# A minibinder against Klebsiella pneumoniae DNA-directed DNA polymerase

## The starting interface

The starting design was a 94-residue helical minibinder set against a DNA-directed DNA polymerase from Klebsiella pneumoniae. All structures and binding effects described here were predicted by computer, not measured experimentally.

Target sequence: MRKIIHIDMDAFYASVEQRDNEALCGKPVAVGYSEARGVVATASYEARKFGVHSAMPSLTARNKCPQLIFVPPRFEIYHEVSAQIREIFLEYTDLVEPLSLDEAFLDVTINHKNNPSAGLIAKEIQQRIFEKTRLRASAGVSVNKFLAKIASD

Starting design: NILSELYDLMENKKLFKKFKKSLKKFFEKNPDEYVKKKFEKYYKFGGRDDFFDLLMEVYDLGRNNKISKEFFEKFEKFLEKIKKELKKEKKKLQ

The predicted pose of the binder on its target:
């Protein structure tokens, strides 16, 4: 029976920006461009409390959250973090299916640690991601990709 | 905002499927090695959010002059065209 882990970074772009700039910690942050045609790429959890979310026009987001801080995306950094996370995944399995910079499925049915517990593997991966990057990930475990993704939500 | 409108349209699975197919054809006709690799990575198993991230990154590359002006102009025209087609298709579904 397959053992599939879904990993998804929590508020990825915004959490990276908050990690790298202490002044943004605890603040409502939108990664994106604040100009009239701009759109929110990722909202910090603080911003989400005001109803700000991904794909929201920047003007709408500002209207919902007047104290919202816009920061431009740094995709080179997001790619670097993504690579660090994938290095961790590869220590457990070669069967890594990236969906985006911050999201992947791992098949750990047979794994490099000879650990039959996908749940323990998932928890260990989450801890190692935090230790390496200071960023939080969500994980879900199931027998297929569909159920694993639902479980991580 | 064109990206926001496309994101909302892609919530409909039929429209999302049409968007994915059209985007694949666009990249085949207008190759850019970096962007093509990202699209191929997302197309197989990527959801709406993954494609939205791709569109954001292409816009960021264009904004910072890291891809050709010709490619970016064609990309922007493609997005306007597909938005109009998806809006027309959405009205037929209502």
């Amino acid at each position: 029976m397959r053992k599939i882990i879904h990993i998804d970074m929590d508020a990825f772009y915004a959490s990276v920006e908050q990690r790298d700039n202490e002044a943004l910690c605890g603040k409502p942050v939108a990664v994106g461009y604040s100009e009239a045609r701009g759109v929110v790429a990722t909202a910090s959890y603080e911003a989400r409390k005001f109803g700000v979310h991904s794909a929201m026009p920047s003007l709408t987001a500002r209207n919902k959250c007047p104290q919202l801080i816009f920061v431009p995306p740094r995709f080179e950094i997001y790619h670097e973090v993504s690579a660090q996370i994938r290095e961790i995944f590869l220590e457990y399995t070669d069967l890594v299916e990236p969906l985006s910079l911050d999201e992947a499925f791992l098949d750990v049915t047979i794994n490099h640690k000879n650990n039959p517990s996908a749940g323990l593997i998932a928890k260990e991966i989450q801890q190692r991601i935090f230790e390496k990057t200071r960023l939080r990930a969500s994980a879900g475990v199931s027998v297929n990709k569909f159920l694993a993704k639902i479980a991580s939500d | 905002n064109i990206l926001s409108e496309l994101y909302d349209l892609m919530e409909n699975k039929k429209l999302f499927k049409k968007f994915k197919k059209s985007l694949k054809k666009f990249f085949e006709k207008n190759p850019d090695e970096y962007v093509k690799k990202k699209f191929e990575k997302y197309y197989k198993f990527g959801g709406r959010d993954d494609f939205f991230d791709l569109l954001m990154e292409v816009y960021d590359l264009g904004r910072n002059n890291k891809i050709s002006k010709e490619f970016f102009e064609k990309f922007e025209k493609f997005l306007e065209k597909i938005k109009k087609e998806l809006k027309k298709e959405k009205k037929k579904l209502q």

The binder's amino terminus and helix 1 lay against target loops carrying Arg37 to Val39, Ala55 and Pro57. Helix 3 met target His79 and Glu97 to Ser100, while helix 4 ran from target Ser100 across Val39, Ala41 and Phe75 to Tyr33 and Glu35.

Every substitution was in the binder, and each candidate was compared with the parent sequence, the best design up to that point.

## Helices 3 and 4 and the surrounding surface

The first candidate had alanine in place of Asp50, valine in place of Tyr59 and aspartate in place of Glu80, and computed binding went up. Asp50 had rested on target Leu99 and Ser100, close to the like charge of Glu103. Alanine kept the Ser100 contact without that repulsion, and binder Asp53 gained a hydrogen bond to target Tyr13. Positions 59 and 80 made no steady contact, so charge relief was a plausible, though not isolated, cause. This candidate became the parent sequence.

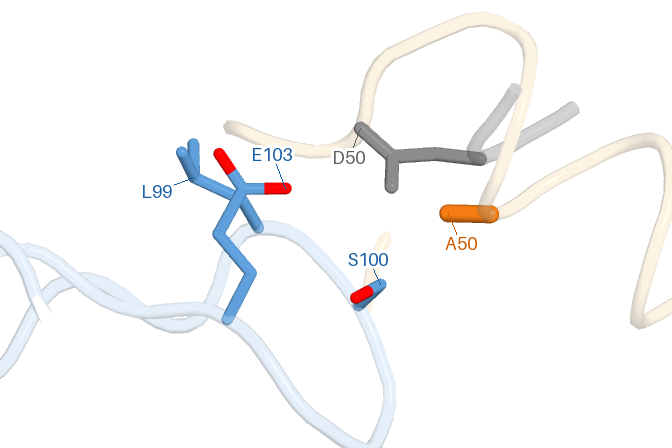
Alanine in place of Asp50 near Leu99, Ser100 and Glu103, with the old side chain gray, the new one orange and target residues blue. Here and below, any dashes link polar atoms that lie close in one sampled model; some don't hold up in repeat predictions, and the text doesn't count them.

With alanine in place of Val35, valine in place of Lys38, histidine in place of Arg63 and arginine in place of Lys83, computed binding held about level. His63 stayed against target Tyr33 and traded the salt bridge to Glu35 for a hydrogen bond. Position 38 lost its hydrogen bond to target His79, but binder Tyr42 formed one, perhaps compensating. The parent sequence was retained.

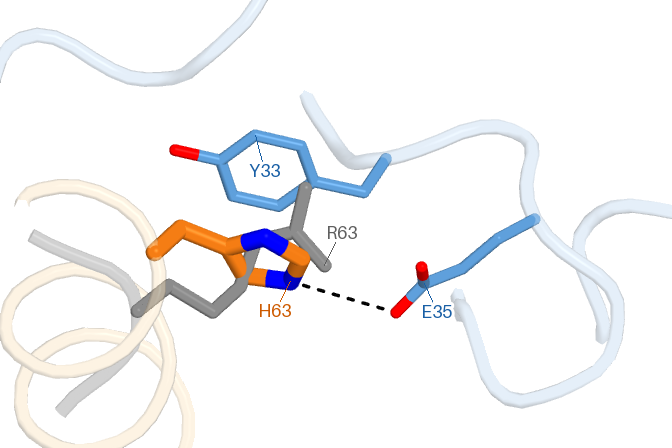
Histidine in place of Arg63, with target Tyr33 and Glu35.

Methionine in place of both Gly46 and Glu57, isoleucine in place of Asp60 and valine in place of Arg63 sent computed binding sharply down. Met46 added contacts along target Glu97 to Leu99, but the other substitutions removed polar bonds to target His79, Tyr33 and Glu35. Greater hydrophobic contact apparently did not repay those losses.

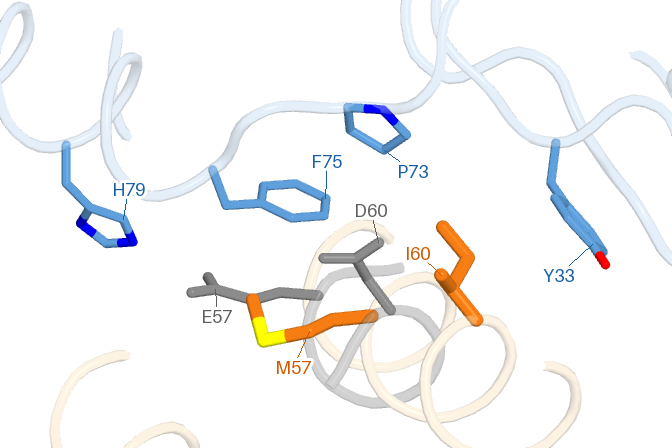
Isoleucine in place of Asp60 and methionine in place of Glu57, with target Tyr33, Pro73, Phe75 and His79.

The next candidate carried glutamine in place of Lys38, leucine in place of Phe52, tyrosine in place of Glu57 and histidine in place of Lys66. Computed binding went far down. Positions 38 and 57 both lost hydrogen bonds to target His79, the smaller Leu52 no longer reached target Val39, and position 66 lost its salt bridge to target Glu76.

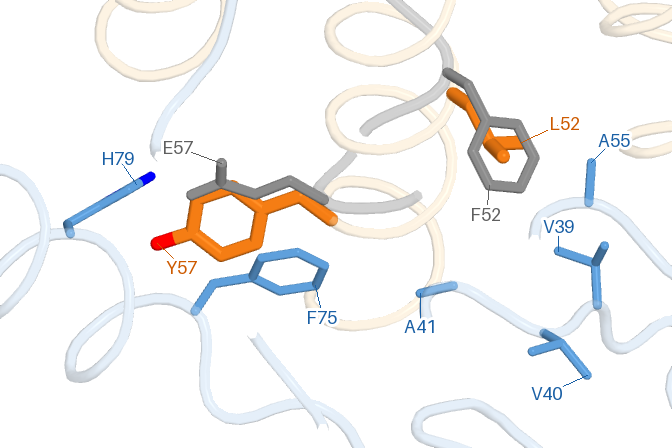
Leucine in place of Phe52 and tyrosine in place of Glu57, with target Val39, Ala41, Ala55, Phe75 and His79.

For methionine in place of Phe45, serine in place of Asp60, tyrosine in place of Gly62 and histidine in place of Arg63, computed binding went up. Phe45 had touched target Glu97, whereas methionine lay along Pro98, Leu99 and Ser100, a loop its flexible, nonpolar chain may have fitted better. Ser60 kept target Phe75 but gave up the hydrogen bond to Tyr33, His63 hydrogen-bonded to target Glu35, and Tyr62 made no steady contact. Binder Val59 also reached target Tyr33, and binder Glu76 paired with target Arg37. No one substitution could be credited, and all four passed into the new parent sequence.

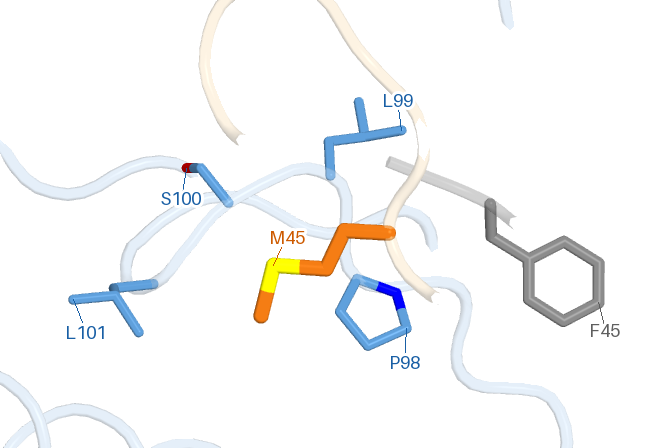
Methionine in place of Phe45 beside target Pro98 to Leu101, with the old binder laid onto the new pose.

Asparagine in place of Asp49, glycine in place of Asn65 and tyrosine in place of Lys90 left computed binding essentially unchanged. Asn49 removed a like-charge approach to target Glu103 but only grazed the surface, and the other two positions lay outside the interface. Charge relief brought no evident benefit here, and the parent sequence stayed.

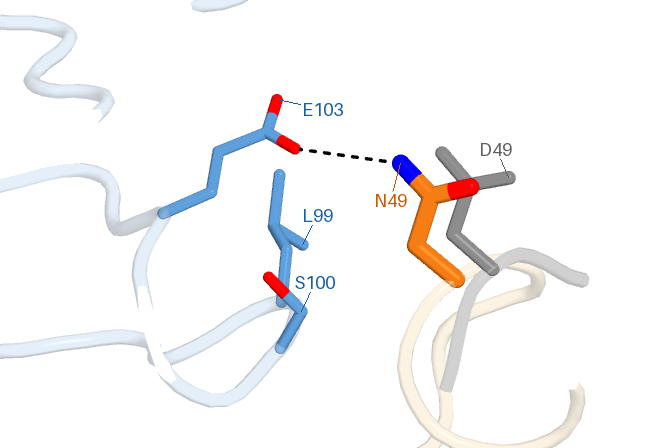
Asparagine in place of Asp49, with target Leu99, Ser100 and Glu103.

## The middle of helix 4

Serine in place of Leu3, glutamate in place of Asp53 and phenylalanine in place of His63 drove computed binding steeply down. The longer Glu53 exchanged the hydrogen bond to target Tyr13 for one to the Leu101 backbone, bringing its charge near target Asp102. Phe63 could not hydrogen-bond to target Glu35. Ser3 offered target Val39 less nonpolar surface, and binder Phe52 lost that residue altogether.

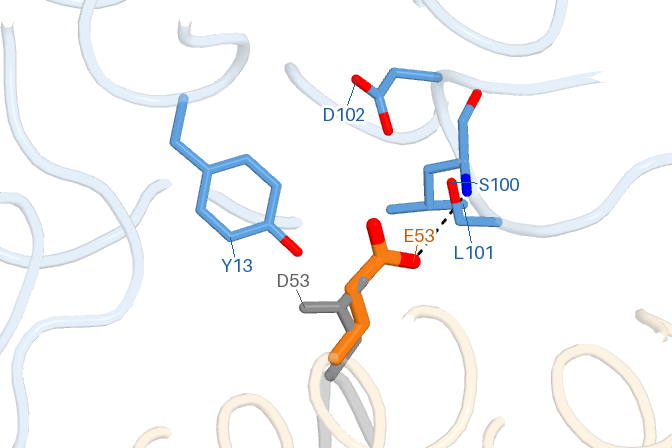
Glutamate in place of Asp53, with target Tyr13, Ser100, Leu101 and Asp102.

When the candidate had glutamine in place of Met45, methionine in place of Phe52 and aspartate in place of Glu57, computed binding went down heavily. No reliable bound arrangement emerged, so new contacts could not be assessed. The original side chains had engaged the target's Pro98 loop, Val39 and His79, respectively, so several supports may have weakened together.

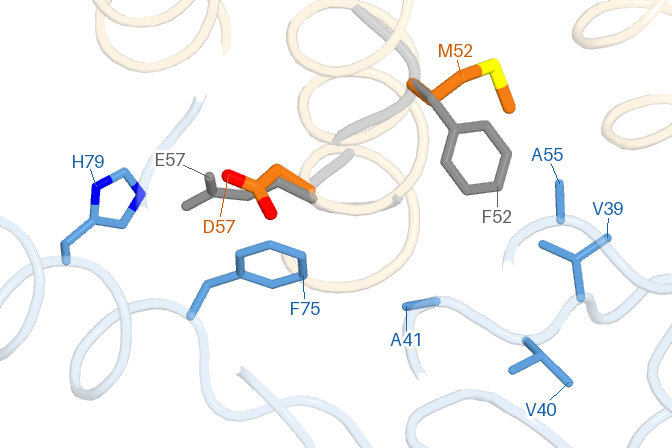
Aspartate in place of Glu57 and methionine in place of Phe52, laid onto the earlier design's pose near target Val39, Ala55, Phe75 and His79.

Phenylalanine in place of Glu57, aspartate in place of Ser60 and arginine in place of His63 brought computed binding down. The latter two restored the starting hydrogen bond to target Tyr33 and salt bridge to Glu35. Phe57 lay against target Phe75 and His79 but could not hydrogen-bond, and binder Met56 lost target Ala41.

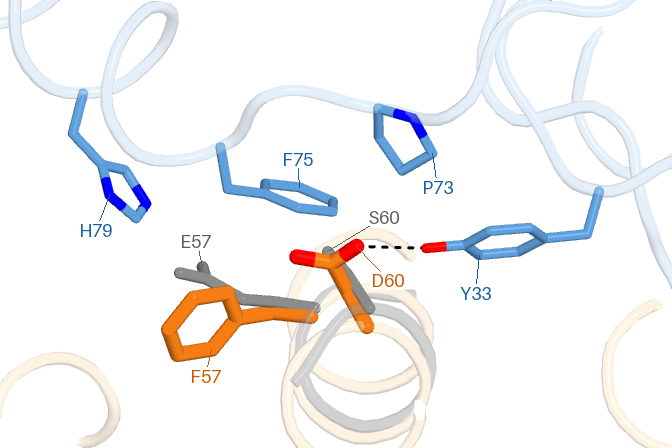
Aspartate in place of Ser60 and phenylalanine in place of Glu57, with target Tyr33, Pro73, Phe75 and His79.

Another candidate combined isoleucine in place of Tyr7, asparagine in place of Tyr42, leucine in place of Met56 and lysine in place of Glu57. Computed binding went markedly down. Ile7 still met target Ala55, but Asn42 lost target His79 and Leu101, and Leu56 lost target Val39. Lys57 kept the hydrogen bond to His79, so that bond alone appeared insufficient.

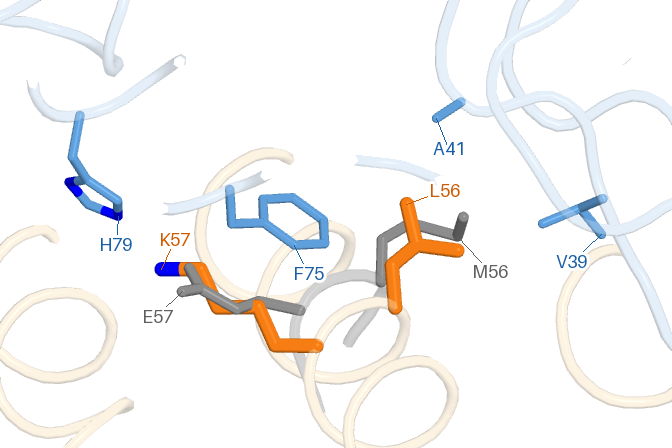
Leucine in place of Met56 and lysine in place of Glu57, with target Val39, Ala41, Phe75 and His79.

## Helix 1 and the amino terminus

With phenylalanine in place of Leu3, serine in place of Tyr7 and glutamate in place of Met45, computed binding went down. Phe3 maintained contact with target Val39, but the short Ser7 scarcely reached target Ala55. Glu45 only brushed target Pro98 and Leu99, plausibly because a charged group suited those nonpolar residues poorly.

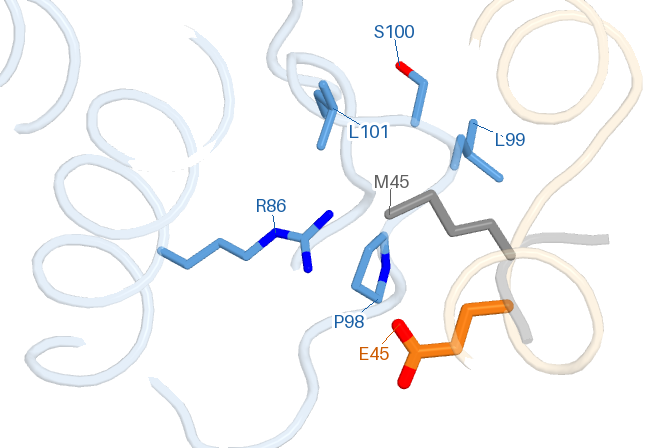
Glutamate in place of Met45, with target Arg86 and Pro98 to Leu101.

Histidine in place of Ser4, leucine in place of Tyr7, glutamine in place of Glu57 and isoleucine in place of His63 took computed binding a long way down. The binder could not be placed with confidence, leaving the cause unresolved. Ser4, Glu57 and His63 had each supplied a hydrogen bond, to the target's Ala55 backbone, His79 and Glu35, respectively.

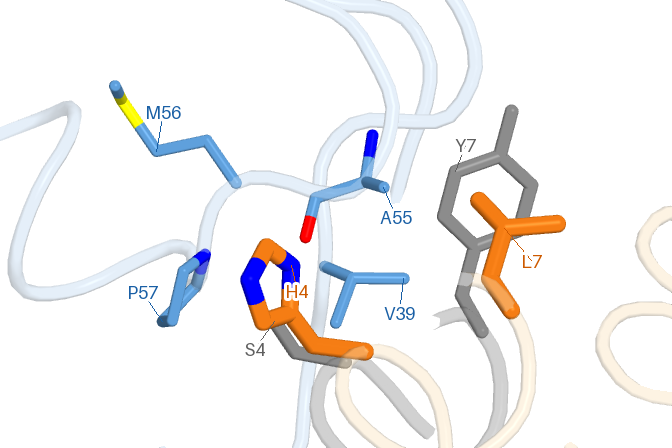
Histidine in place of Ser4 and leucine in place of Tyr7, with target Val39, Ala55, Met56 and Pro57.

For arginine in place of both Leu3 and Tyr7, with tyrosine in place of Ser4, computed binding went sharply down. Arg7 gained hydrogen bonds to target Ser54, but Tyr4 lost the bond to the target's Ala55 backbone and Arg3 hardly met target Val39. Binder Asn1 and Phe52 lost target Gly38 and Val39, respectively, suggesting that the new side chains had unsettled this corner.

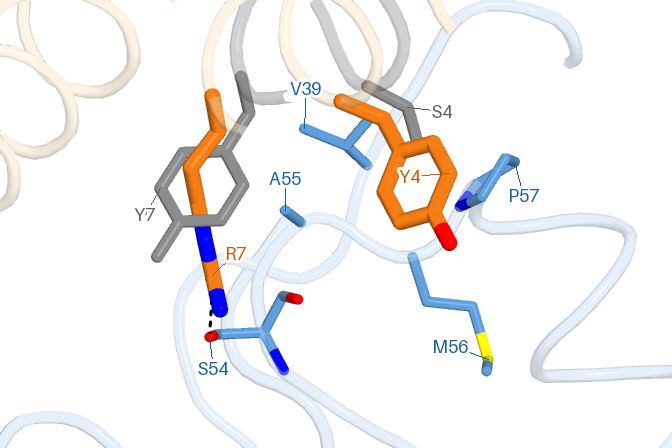
Tyrosine in place of Ser4 and arginine in place of Tyr7, with target Val39 and Ser54 to Pro57.

Serine in place of Asn1, phenylalanine in place of Leu3, valine in place of Ser4 and leucine in place of Asp53 sent computed binding far down. Phe3 still touched target Val39, but the other substitutions removed hydrogen bonds to the target's Arg37, Gly38 and Ala55 backbone and to Tyr13. Serine was probably too short, while valine and leucine lacked polar side chains.

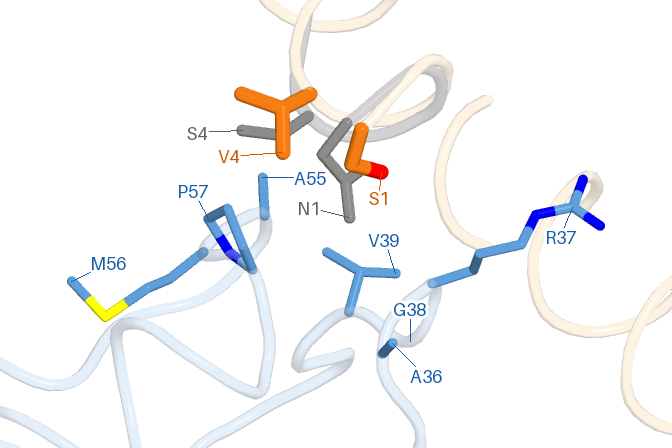
Serine in place of Asn1 and valine in place of Ser4, with target Ala36 to Val39 and Ala55 to Pro57.

With isoleucine in place of Leu3, asparagine in place of Asp49, tyrosine in place of Phe51 and leucine in place of Glu76, computed binding stayed about the same. Ile3 preserved the nonpolar contact with target Val39, Asn49 again relieved a like charge, and Tyr51 made no steady contact. The salt bridge to target Arg37 disappeared without a net penalty. The parent sequence was kept.

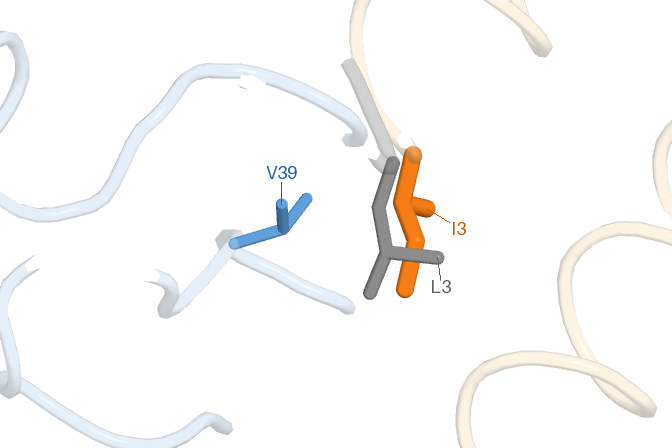
Isoleucine in place of Leu3, with target Val39.

## The interface as a whole

The best design was the fifth candidate, which also carried the first candidate's substitutions. Its computed binding was far above that of the start, and its interface was confidently predicted.

Final design: NILSELYDLMENKKLFKKFKKSLKKFFEKNPDEYVKKKFEKYYKMGGRDAFFDLLMEVVSLYHNNKISKEFFEKFEKFLDKIKKELKKEKKKLQ

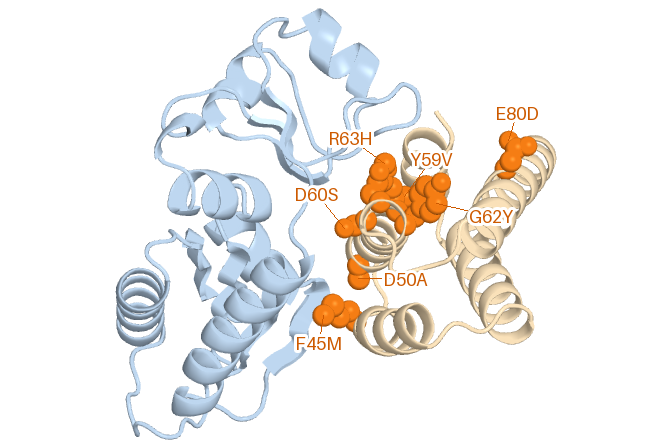
The final complex, with the target pale blue, the binder pale orange and side chains differing from the start as orange spheres.

Because substitutions came in groups, preferences at single positions remained inferences. The predictions favored nonpolar cover of target Val39, Ala41 and Ala55 by binder Phe52, Met56, Tyr7 and leucine or isoleucine at position 3. They also favored binder Met45 along target Pro98 to Ser100, Tyr42 against target His79 and Leu101, and a small, neutral residue at position 50.

Around these, the predictions favored polar side chains of suitable reach: binder Asn1 and Ser4 for the target backbone, Asp53 for target Tyr13, Glu57 for target His79, and histidine or arginine at position 63 for target Glu35. Every candidate that replaced Glu57 fared worse, whereas positions 38, 49 and 76 appeared tolerant. The changes to avoid, by these predictions, were trading those hydrogen bonds for hydrophobic bulk, enlarging position 4, and putting polar or charged side chains at positions 3 and 45.